Fitting a minibinder to the helices of a fungal HPt domain

Hydrophobic side chains gain from being buried, while charged and polar groups resist losing their water unless they find a new partner. The site on this target, an HPt domain-containing protein from Mucoromycota, mixed both kinds on neighboring helices. A binder had to cover aromatic and aliphatic surface while accommodating the carboxylates and amides beside it.

The target sequence: MSATTKEQPTPQTTPTKDPVNKKKETKVTDEEPLSKNTEDNDDSKVVNIDDLIDMNTFDQLLDMDDEDDHEFSYSIVQDYFKQAEVTFEDMDAALDKKNLPELSRLGHFLKGSSAAIGLKKVKATCEKIQNIGNCKDETGSSDLNEADALKQISPLLPQVKAEYNEAEEYLKNFYEVQEAR

The starting minibinder, 63 residues long: NPPPIKSTMGLFGALTYLIHRKGYTDKLANEDKAKKIAKERFATEELQEKALKLVKRLLKAGK

The two are predicted to dock like this:
Amino acid sequence: MSATTKEQPTPQTTPTKDPVNKKKETKVTDEEPLSKNTEDNDDSKVVNIDDLIDMNTFDQLLDMDDEDDHEFSYSIVQDYFKQAEVTFEDMDAALDKKNLPELSRLGHFLKGSSAAIGLKKVKATCEKIQNIGNCKDETGSSDLNEADALKQISPLLPQVKAEYNEAEEYLKNFYEVQEAR
Amino acid sequence: NPPPIKSTMGLFGALTYLIHRKGYTDKLANEDKAKKIAKERFATEELQEKALKLVKRLLKAGK
């Protein structure tokens, strides 16, 4: 199983002092909390990166780079970061105005951008935002009235931002390690 | 019309702008129209080819 050679875990950005403002650390929980339900693969040593990044998709983006230079793919990723951050601000404003159609449009936009880079969790949560902003349930199968849609979409915004921050941290570290050569 | 883009910085943003703010999804799904748009917007053939590959990914991913 450890065929990964751990390229990513060992280099974890946990240098000795990572004042992690992002602190997922905030969840100073011991580990095996019985998270009520999150992902199914969070028991012992499951590979978290596969849940966060679709590596096949991301590798295809890297393949567009010149042989020993990741400037192209990193410029695409950096453009994506800028768009995602503006999009989250626009989503907050749209929710404050109860503008469900705008939330659906923004969710659809970021879903496509995230899928193109390979951000699986962000894509999935944006799809829920798109569906609920269109007054459908998370899967798009059943109708919701506007009050229920607003209730359901509100917690998804902090969720997608957290998923984004985790992916952003991974990607910045990935490119920083490549640059160290 | 702004001048064509000469570098990879901003390429992804330009394509997502065309799709989502200008409504160019159908135009960009048509290969001849997409090539014309890429030729107008990107300065080199290399950028145009990369733009066309990226737009296909964006159109597929946005479904």

All structures and binding changes described here were predicted by computation, not measured in experiments.

The starting binder met the target with a loop near its N terminus, its first helix and its fourth helix. Binder Gly10, Leu11 and Phe12, where the loop entered helix 1, made backbone hydrogen bonds to target Asp79. Helix 4 ran from the neighborhood of target Met64 and Asp66 across to target His108 and Gly112. Each mutant was made from the running best, initially this design, and compared with it.

1. With M9V/A61R, computed binding went down. Binder Met9, in the loop, had rested on target Ser75, and binder Ala61, in helix 4, had sat against target Gly112 and Ala115. The mutant could not be placed reliably on the target, so its contacts were unknown. Arginine may have been too large for a spot so close to the target helix, but the shorter, branched valine could also have been responsible.

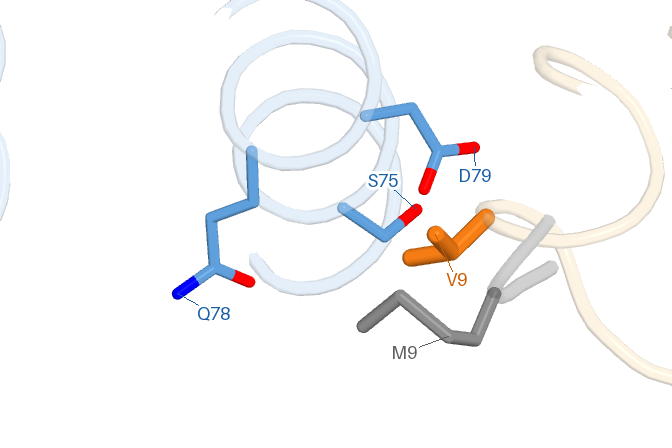
M9V near target Ser75, Gln78 and Asp79, with the mutant overlaid on the earlier pose, the old side chain in gray, the new one in orange and target residues in blue. Throughout, dashed lines are the polar contacts of just the one model drawn; the description keeps to bonds found in a majority of the models.

2. The pair K50H/A61E was computed to be unfavorable. In helix 4, binder Lys50 had lain along target Met64 and Phe72, and the mutant gave no trustworthy pose to compare. Histidine lacks lysine's long, flexible chain, while glutamate brought bulk and charge to the place of a methyl group. Both mutants that replaced binder Ala61 had lost ground, which hinted at a need for a small residue there, although neither changed it alone.

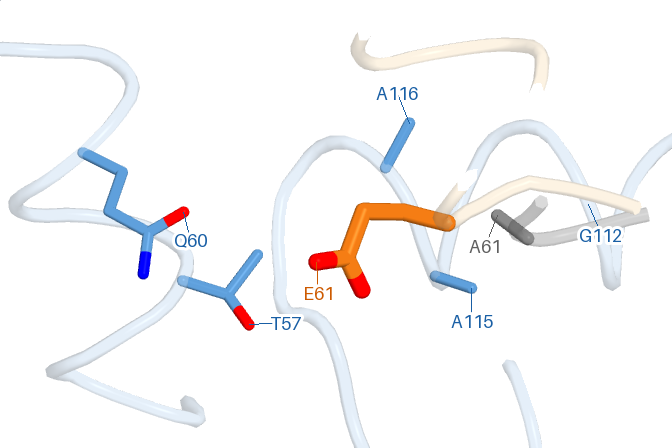
A61E with target Thr57, Gln60, Gly112, Ala115 and Ala116.

3. T8Y sent computed binding up sharply. Binder Thr8, in the loop, had touched target Phe72 and hydrogen-bonded to target Ser75. Tyrosine gave up that bond and lay against target Glu71 and Phe72, while binder Leu54 also gained contact with that phenylalanine. A broad aromatic ring probably buried enough surface to outweigh a hydrogen bond that water could readily replace. This mutant became the running best.

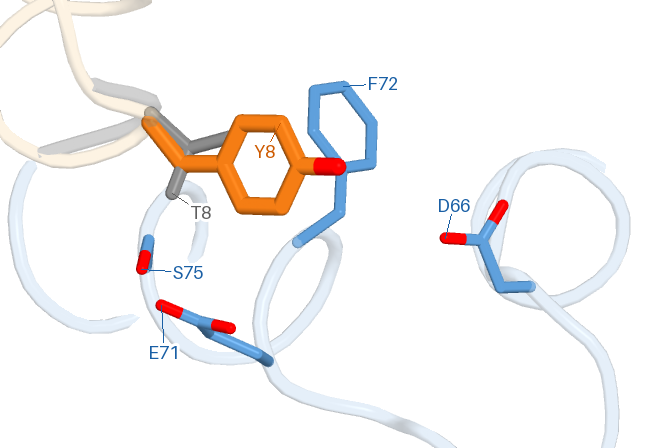
T8Y among target Asp66, Glu71, Phe72 and Ser75, with the old binder superimposed on the new pose.

4. L11K was computed to be strongly unfavorable. Binder Leu11, at the start of helix 1, had bonded to target Asp79 through its backbone, with target Phe72 and Ile76 close by. The lysine mutant had no dependable placement. Although a nearby aspartate might seem to invite a positive charge, this side chain probably pointed toward the hydrophobic residues, where an ammonium group would be costly to bury.

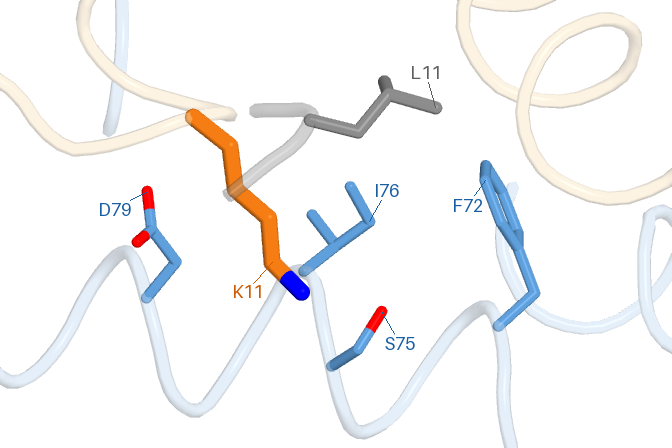
L11K beside target Phe72, Ser75, Ile76 and Asp79.

5. Computed binding fell steeply with L54M. From helix 4, binder Leu54 had nestled among target Met64, Phe72 and Ile76, and the modelled arrangement became uncertain once it was replaced. Methionine is also hydrophobic, so the likely issue was shape: an unbranched, more flexible chain may have filled this space less well than leucine.

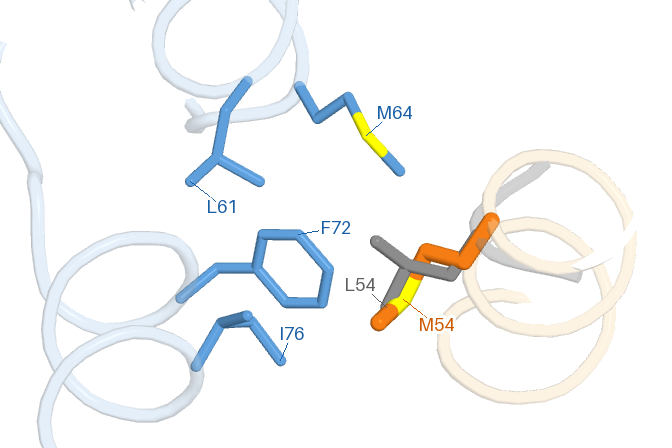
L54M overlaid on the earlier pose, with target Leu61, Met64, Phe72 and Ile76.

6. R57I was computed to be favorable. Binder Arg57, in helix 4, had hydrogen-bonded to the backbone of target Thr57 and touched target Ala116. Isoleucine kept the alanine contact and added packing against target Gln60. The arginine's hydrogen bond was lost, as were the contact of binder Leu54 with target Phe72 and the backbone bond from binder Gly62 to target His108. A compact hydrocarbon may have been cheaper to bury and hold still than a long, charged chain. R57I joined T8Y in the running best.

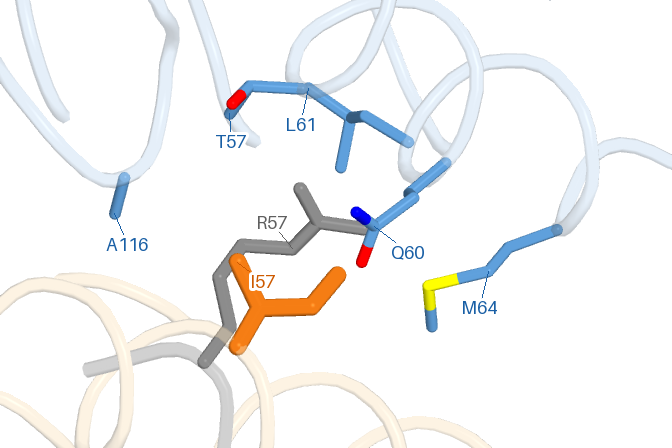
R57I surrounded by target Thr57, Gln60, Leu61, Met64 and Ala116.

7. G13I left computed binding essentially unchanged. Binder Gly13, in helix 1, had only grazed target Asp79 and Gln83. Isoleucine leaned on the aspartate, while binder Thr16 lost contact with target Phe109. Hydrocarbon against a carboxylate probably offered little, and the running best kept its glycine.

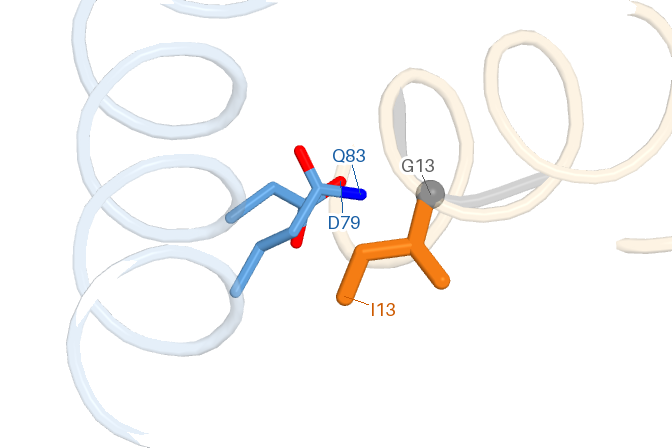
G13I next to target Asp79 and Gln83.

8. With F12H, computed binding dropped a long way. Binder Phe12 had reached from helix 1 into a pocket lined by target Ile76, Asp79, Tyr80, Gln83, Ser113 and Ile117. Histidine kept much of this packing and the backbone bond to Asp79, and it hydrogen-bonded to Gln83, but it no longer touched Ile117. Among other shifts, binder Gly13 replaced Leu11 as a backbone partner of target Asp79. The pocket appeared to prefer a larger, nonpolar ring, even when a polar ring found a hydrogen bond.

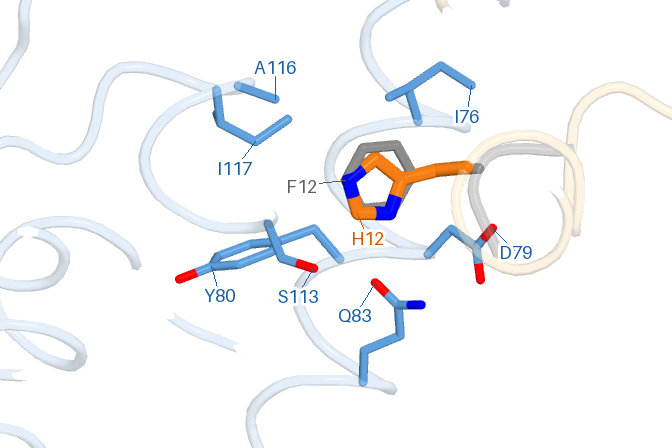
F12H with target Ile76, Asp79, Tyr80, Gln83, Ser113, Ala116 and Ile117.

9. T16S was computed to be highly unfavorable. Binder Thr16, in helix 1, had hydrogen-bonded to target Gln83 while packing against both it and target Phe109. Serine lost those interactions and bonded to target Ser113 instead. New contacts nearby, including binder Phe12 with target Ala116, did not make up the difference. Threonine's extra methyl group probably supplied packing and also helped aim the hydroxyl at the glutamine.

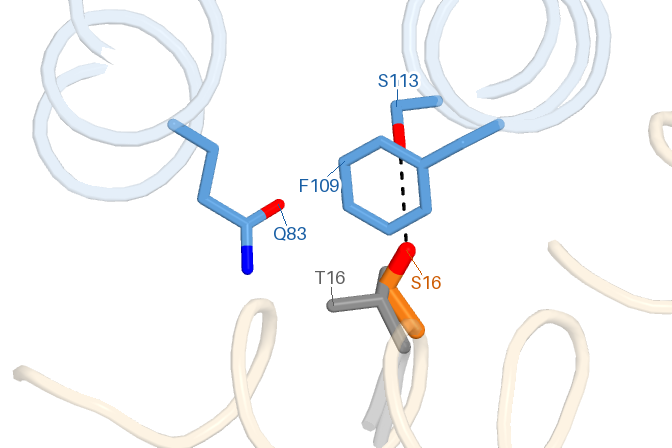
T16S near target Gln83, Phe109 and Ser113.

10. K50I drove computed binding far down. Binder Lys50 had stretched across target Met64 and Phe72 and hydrogen-bonded to the methionine's backbone. No convincing complex emerged for the mutant. Lysine combines a long hydrocarbon stem with a charged tip, and this position may have needed both. Neither isoleucine nor the histidine in the earlier double mutant offered that combination.

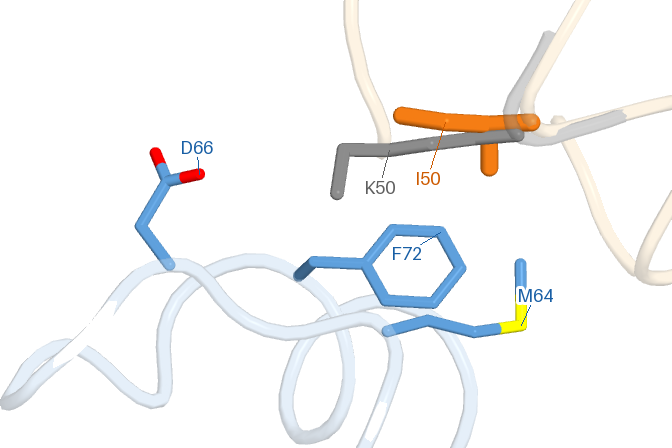
K50I alongside target Met64, Asp66 and Phe72.

11. For T16F, the computed effect was very unfavorable. Phenylalanine spread over target Phe109, Gly112 and Ser113 but could not keep the hydrogen bond from binder Thr16 to target Gln83. In helix 4, binder Lys50 traded packing on target Met64 for a salt bridge with target Asp66, and binder Leu58 came away from target Ala116. A smaller and a larger residue at position 16 had now both lost the link to the glutamine, suggesting that threonine's particular fit mattered more than added surface.

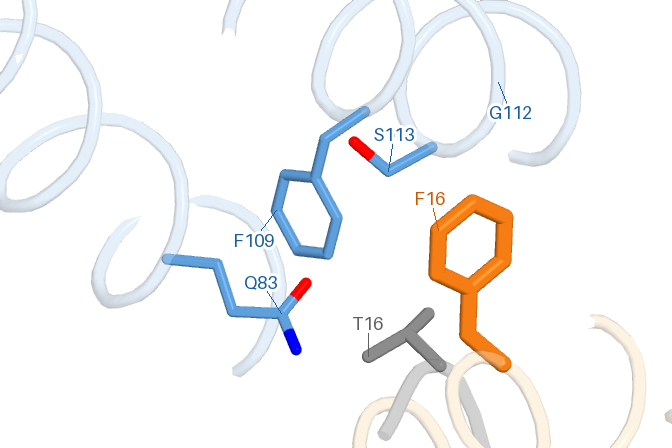
T16F with target Gln83, Phe109, Gly112 and Ser113.

12. Computed binding went up with L11M/G62F. Binder Met11 retained leucine's contact with target Ile76 and its backbone bond to target Asp79, and it also reached target Phe72. At the end of helix 4, binder Gly62 had lacked a stable contact, whereas Phe62 covered target Phe109, Gly112 and Ser113. A ring had occupied that same patch in T16F, but this one left binder Thr16 in place. Binder His20 also gained packing and a hydrogen bond with target His108, and binder Phe12 reached target Ala116, although binder Lys50 and Leu58 lost some packing. Added hydrophobic burial plausibly explained the gain, but the share of each substitution was unknown. Both were carried into the running best.

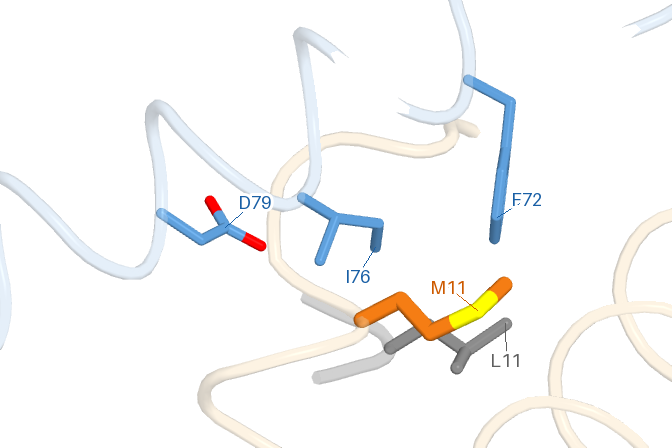
L11M beside target Phe72, Ile76 and Asp79.

13. P4K made no appreciable difference to computed binding. Neither proline nor lysine at this position in the binder's N-terminal loop held a lasting contact with the target. The residue presumably lay too far from the interface for its charge or flexibility to matter, and the substitution was not kept.

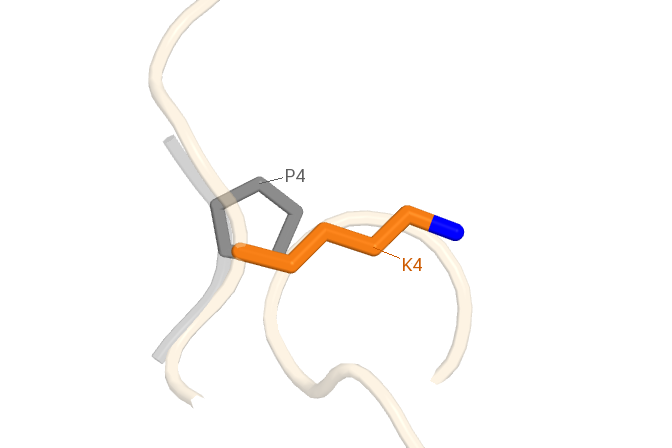
P4K, with no target residue near enough to be drawn.

14. F12T/G13R was computed to be unfavorable by a wide margin. Where binder Phe12 had filled its pocket, threonine only brushed target Ile76 and Asp79. Binder Arg13 formed a salt bridge with that aspartate, which glycine had scarcely touched, but binder Met11 lost its backbone bond to it and its packing on target Ile76. Given the F12H result, the vacated pocket was the likelier cause, though the arginine was never tested alone.

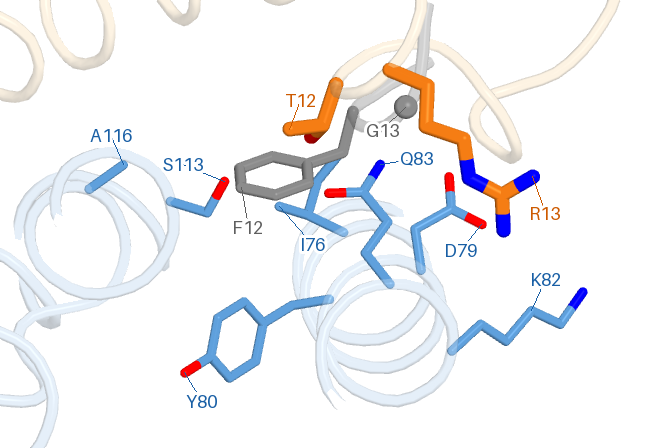
F12T/G13R among target Ile76, Asp79, Tyr80, Lys82, Gln83, Ser113 and Ala116.

15. G13I, now in a binder carrying Met11 and Phe62, again left computed binding about level. As before, isoleucine turned glycine's glancing approach to target Asp79 into direct packing. The position seemed to have room for a side chain without rewarding a hydrophobic one, and glycine stayed.

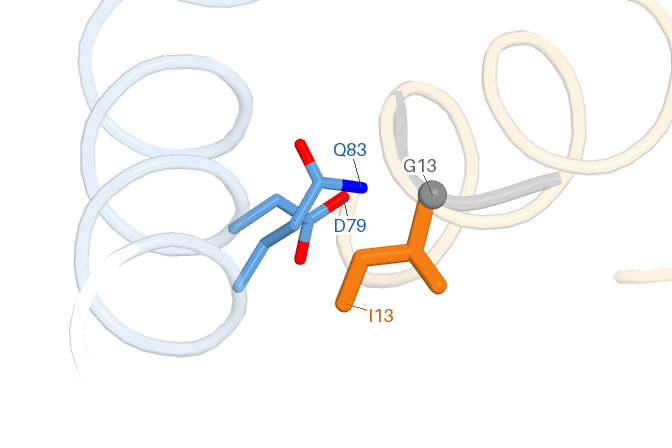
G13I in the later design, with target Asp79 and Gln83.

16. L54R brought a large fall in computed binding. In the running best, binder Leu54 rested on target Ile76, and the mutant's position on the target could not be established. Arginine would probably have pushed a bulky charged group into hydrophobic surroundings. Since methionine had also fared badly, the position appeared sensitive to shape as well as polarity.

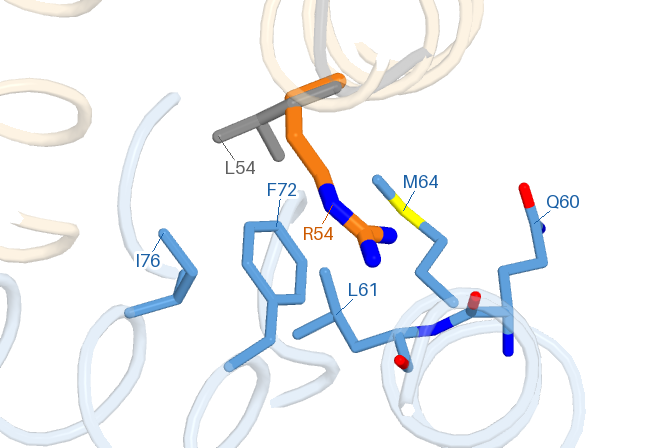
L54R superimposed on the earlier pose, with target Gln60, Leu61, Met64, Phe72 and Ile76.

17. With Y8M, computed binding went down. Methionine touched target Glu71 and Phe72 just as binder Tyr8 had, although binder Met11 lost its contact with target Ile76. The contacts at position 8 did not themselves explain the decline. A flat, rigid ring may have covered this surface better than either flexible methionine or the original small threonine, and tyrosine was retained.

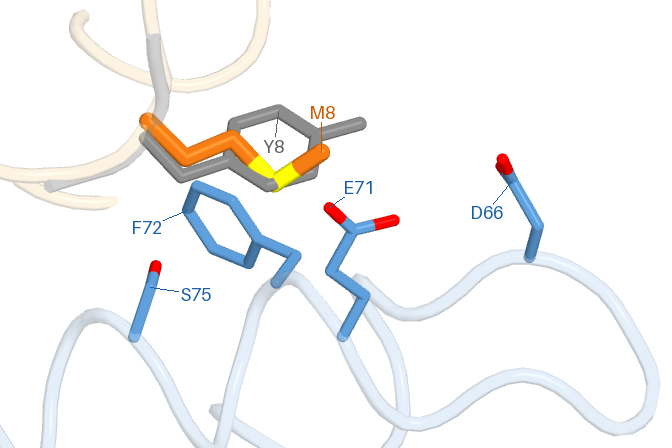
Y8M near target Asp66, Glu71, Phe72 and Ser75.

The best design overall was mutant 12, which carried T8Y/L11M/R57I/G62F relative to the start. Its computed binding was far above that of the starting design, and its interface was predicted with confidence.

Its sequence: NPPPIKSYMGMFGALTYLIHRKGYTDKLANEDKAKKIAKERFATEELQEKALKLVKILLKAFK

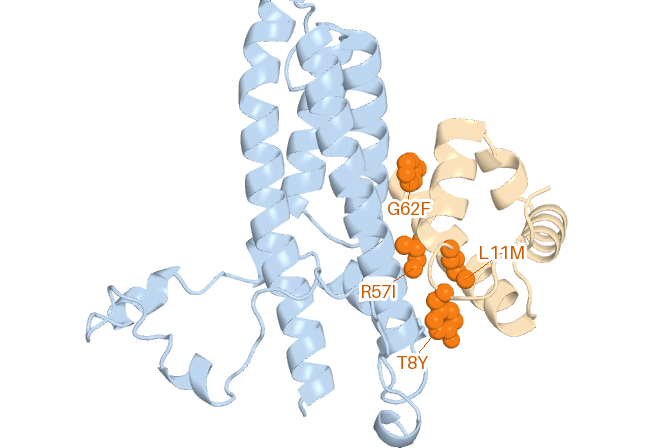
The whole final complex, with the target in pale blue, the binder in pale orange and the side chains that differ from the start as orange spheres.

At the center of this interface, the predictions favored backbone hydrogen bonds from binder residues 10 to 12 to target Asp79, with a phenylalanine at binder position 12 filling the pocket around target Ile76, Tyr80 and Ile117. They favored a hydrophobic residue at position 11 and threonine at position 16, where it could both bond to target Gln83 and pack on target Phe109. At the edges, the best model placed aromatic rings, with binder Tyr8 over target Glu71 and Phe72, and binder Phe62 over target Phe109, Gly112 and Ser113. The support for Phe62 came only in combination with binder Met11.

Along binder helix 4, the predictions favored lysine at position 50 for its reach and polar tip, leucine at 54 and a compact hydrophobic residue at 57. Less certainly, they favored keeping position 61 small. They argued against positive charge at 11 or 54, methionine at 54, a smaller or more polar residue at 12, and replacements at 16 or 50 that gave up the existing hydrogen bond. The single substitutions at positions 4 and 13 made little difference. Where a mutant gained a hydrogen bond or salt bridge but disturbed the fit at position 12 or 16, predicted binding still fell.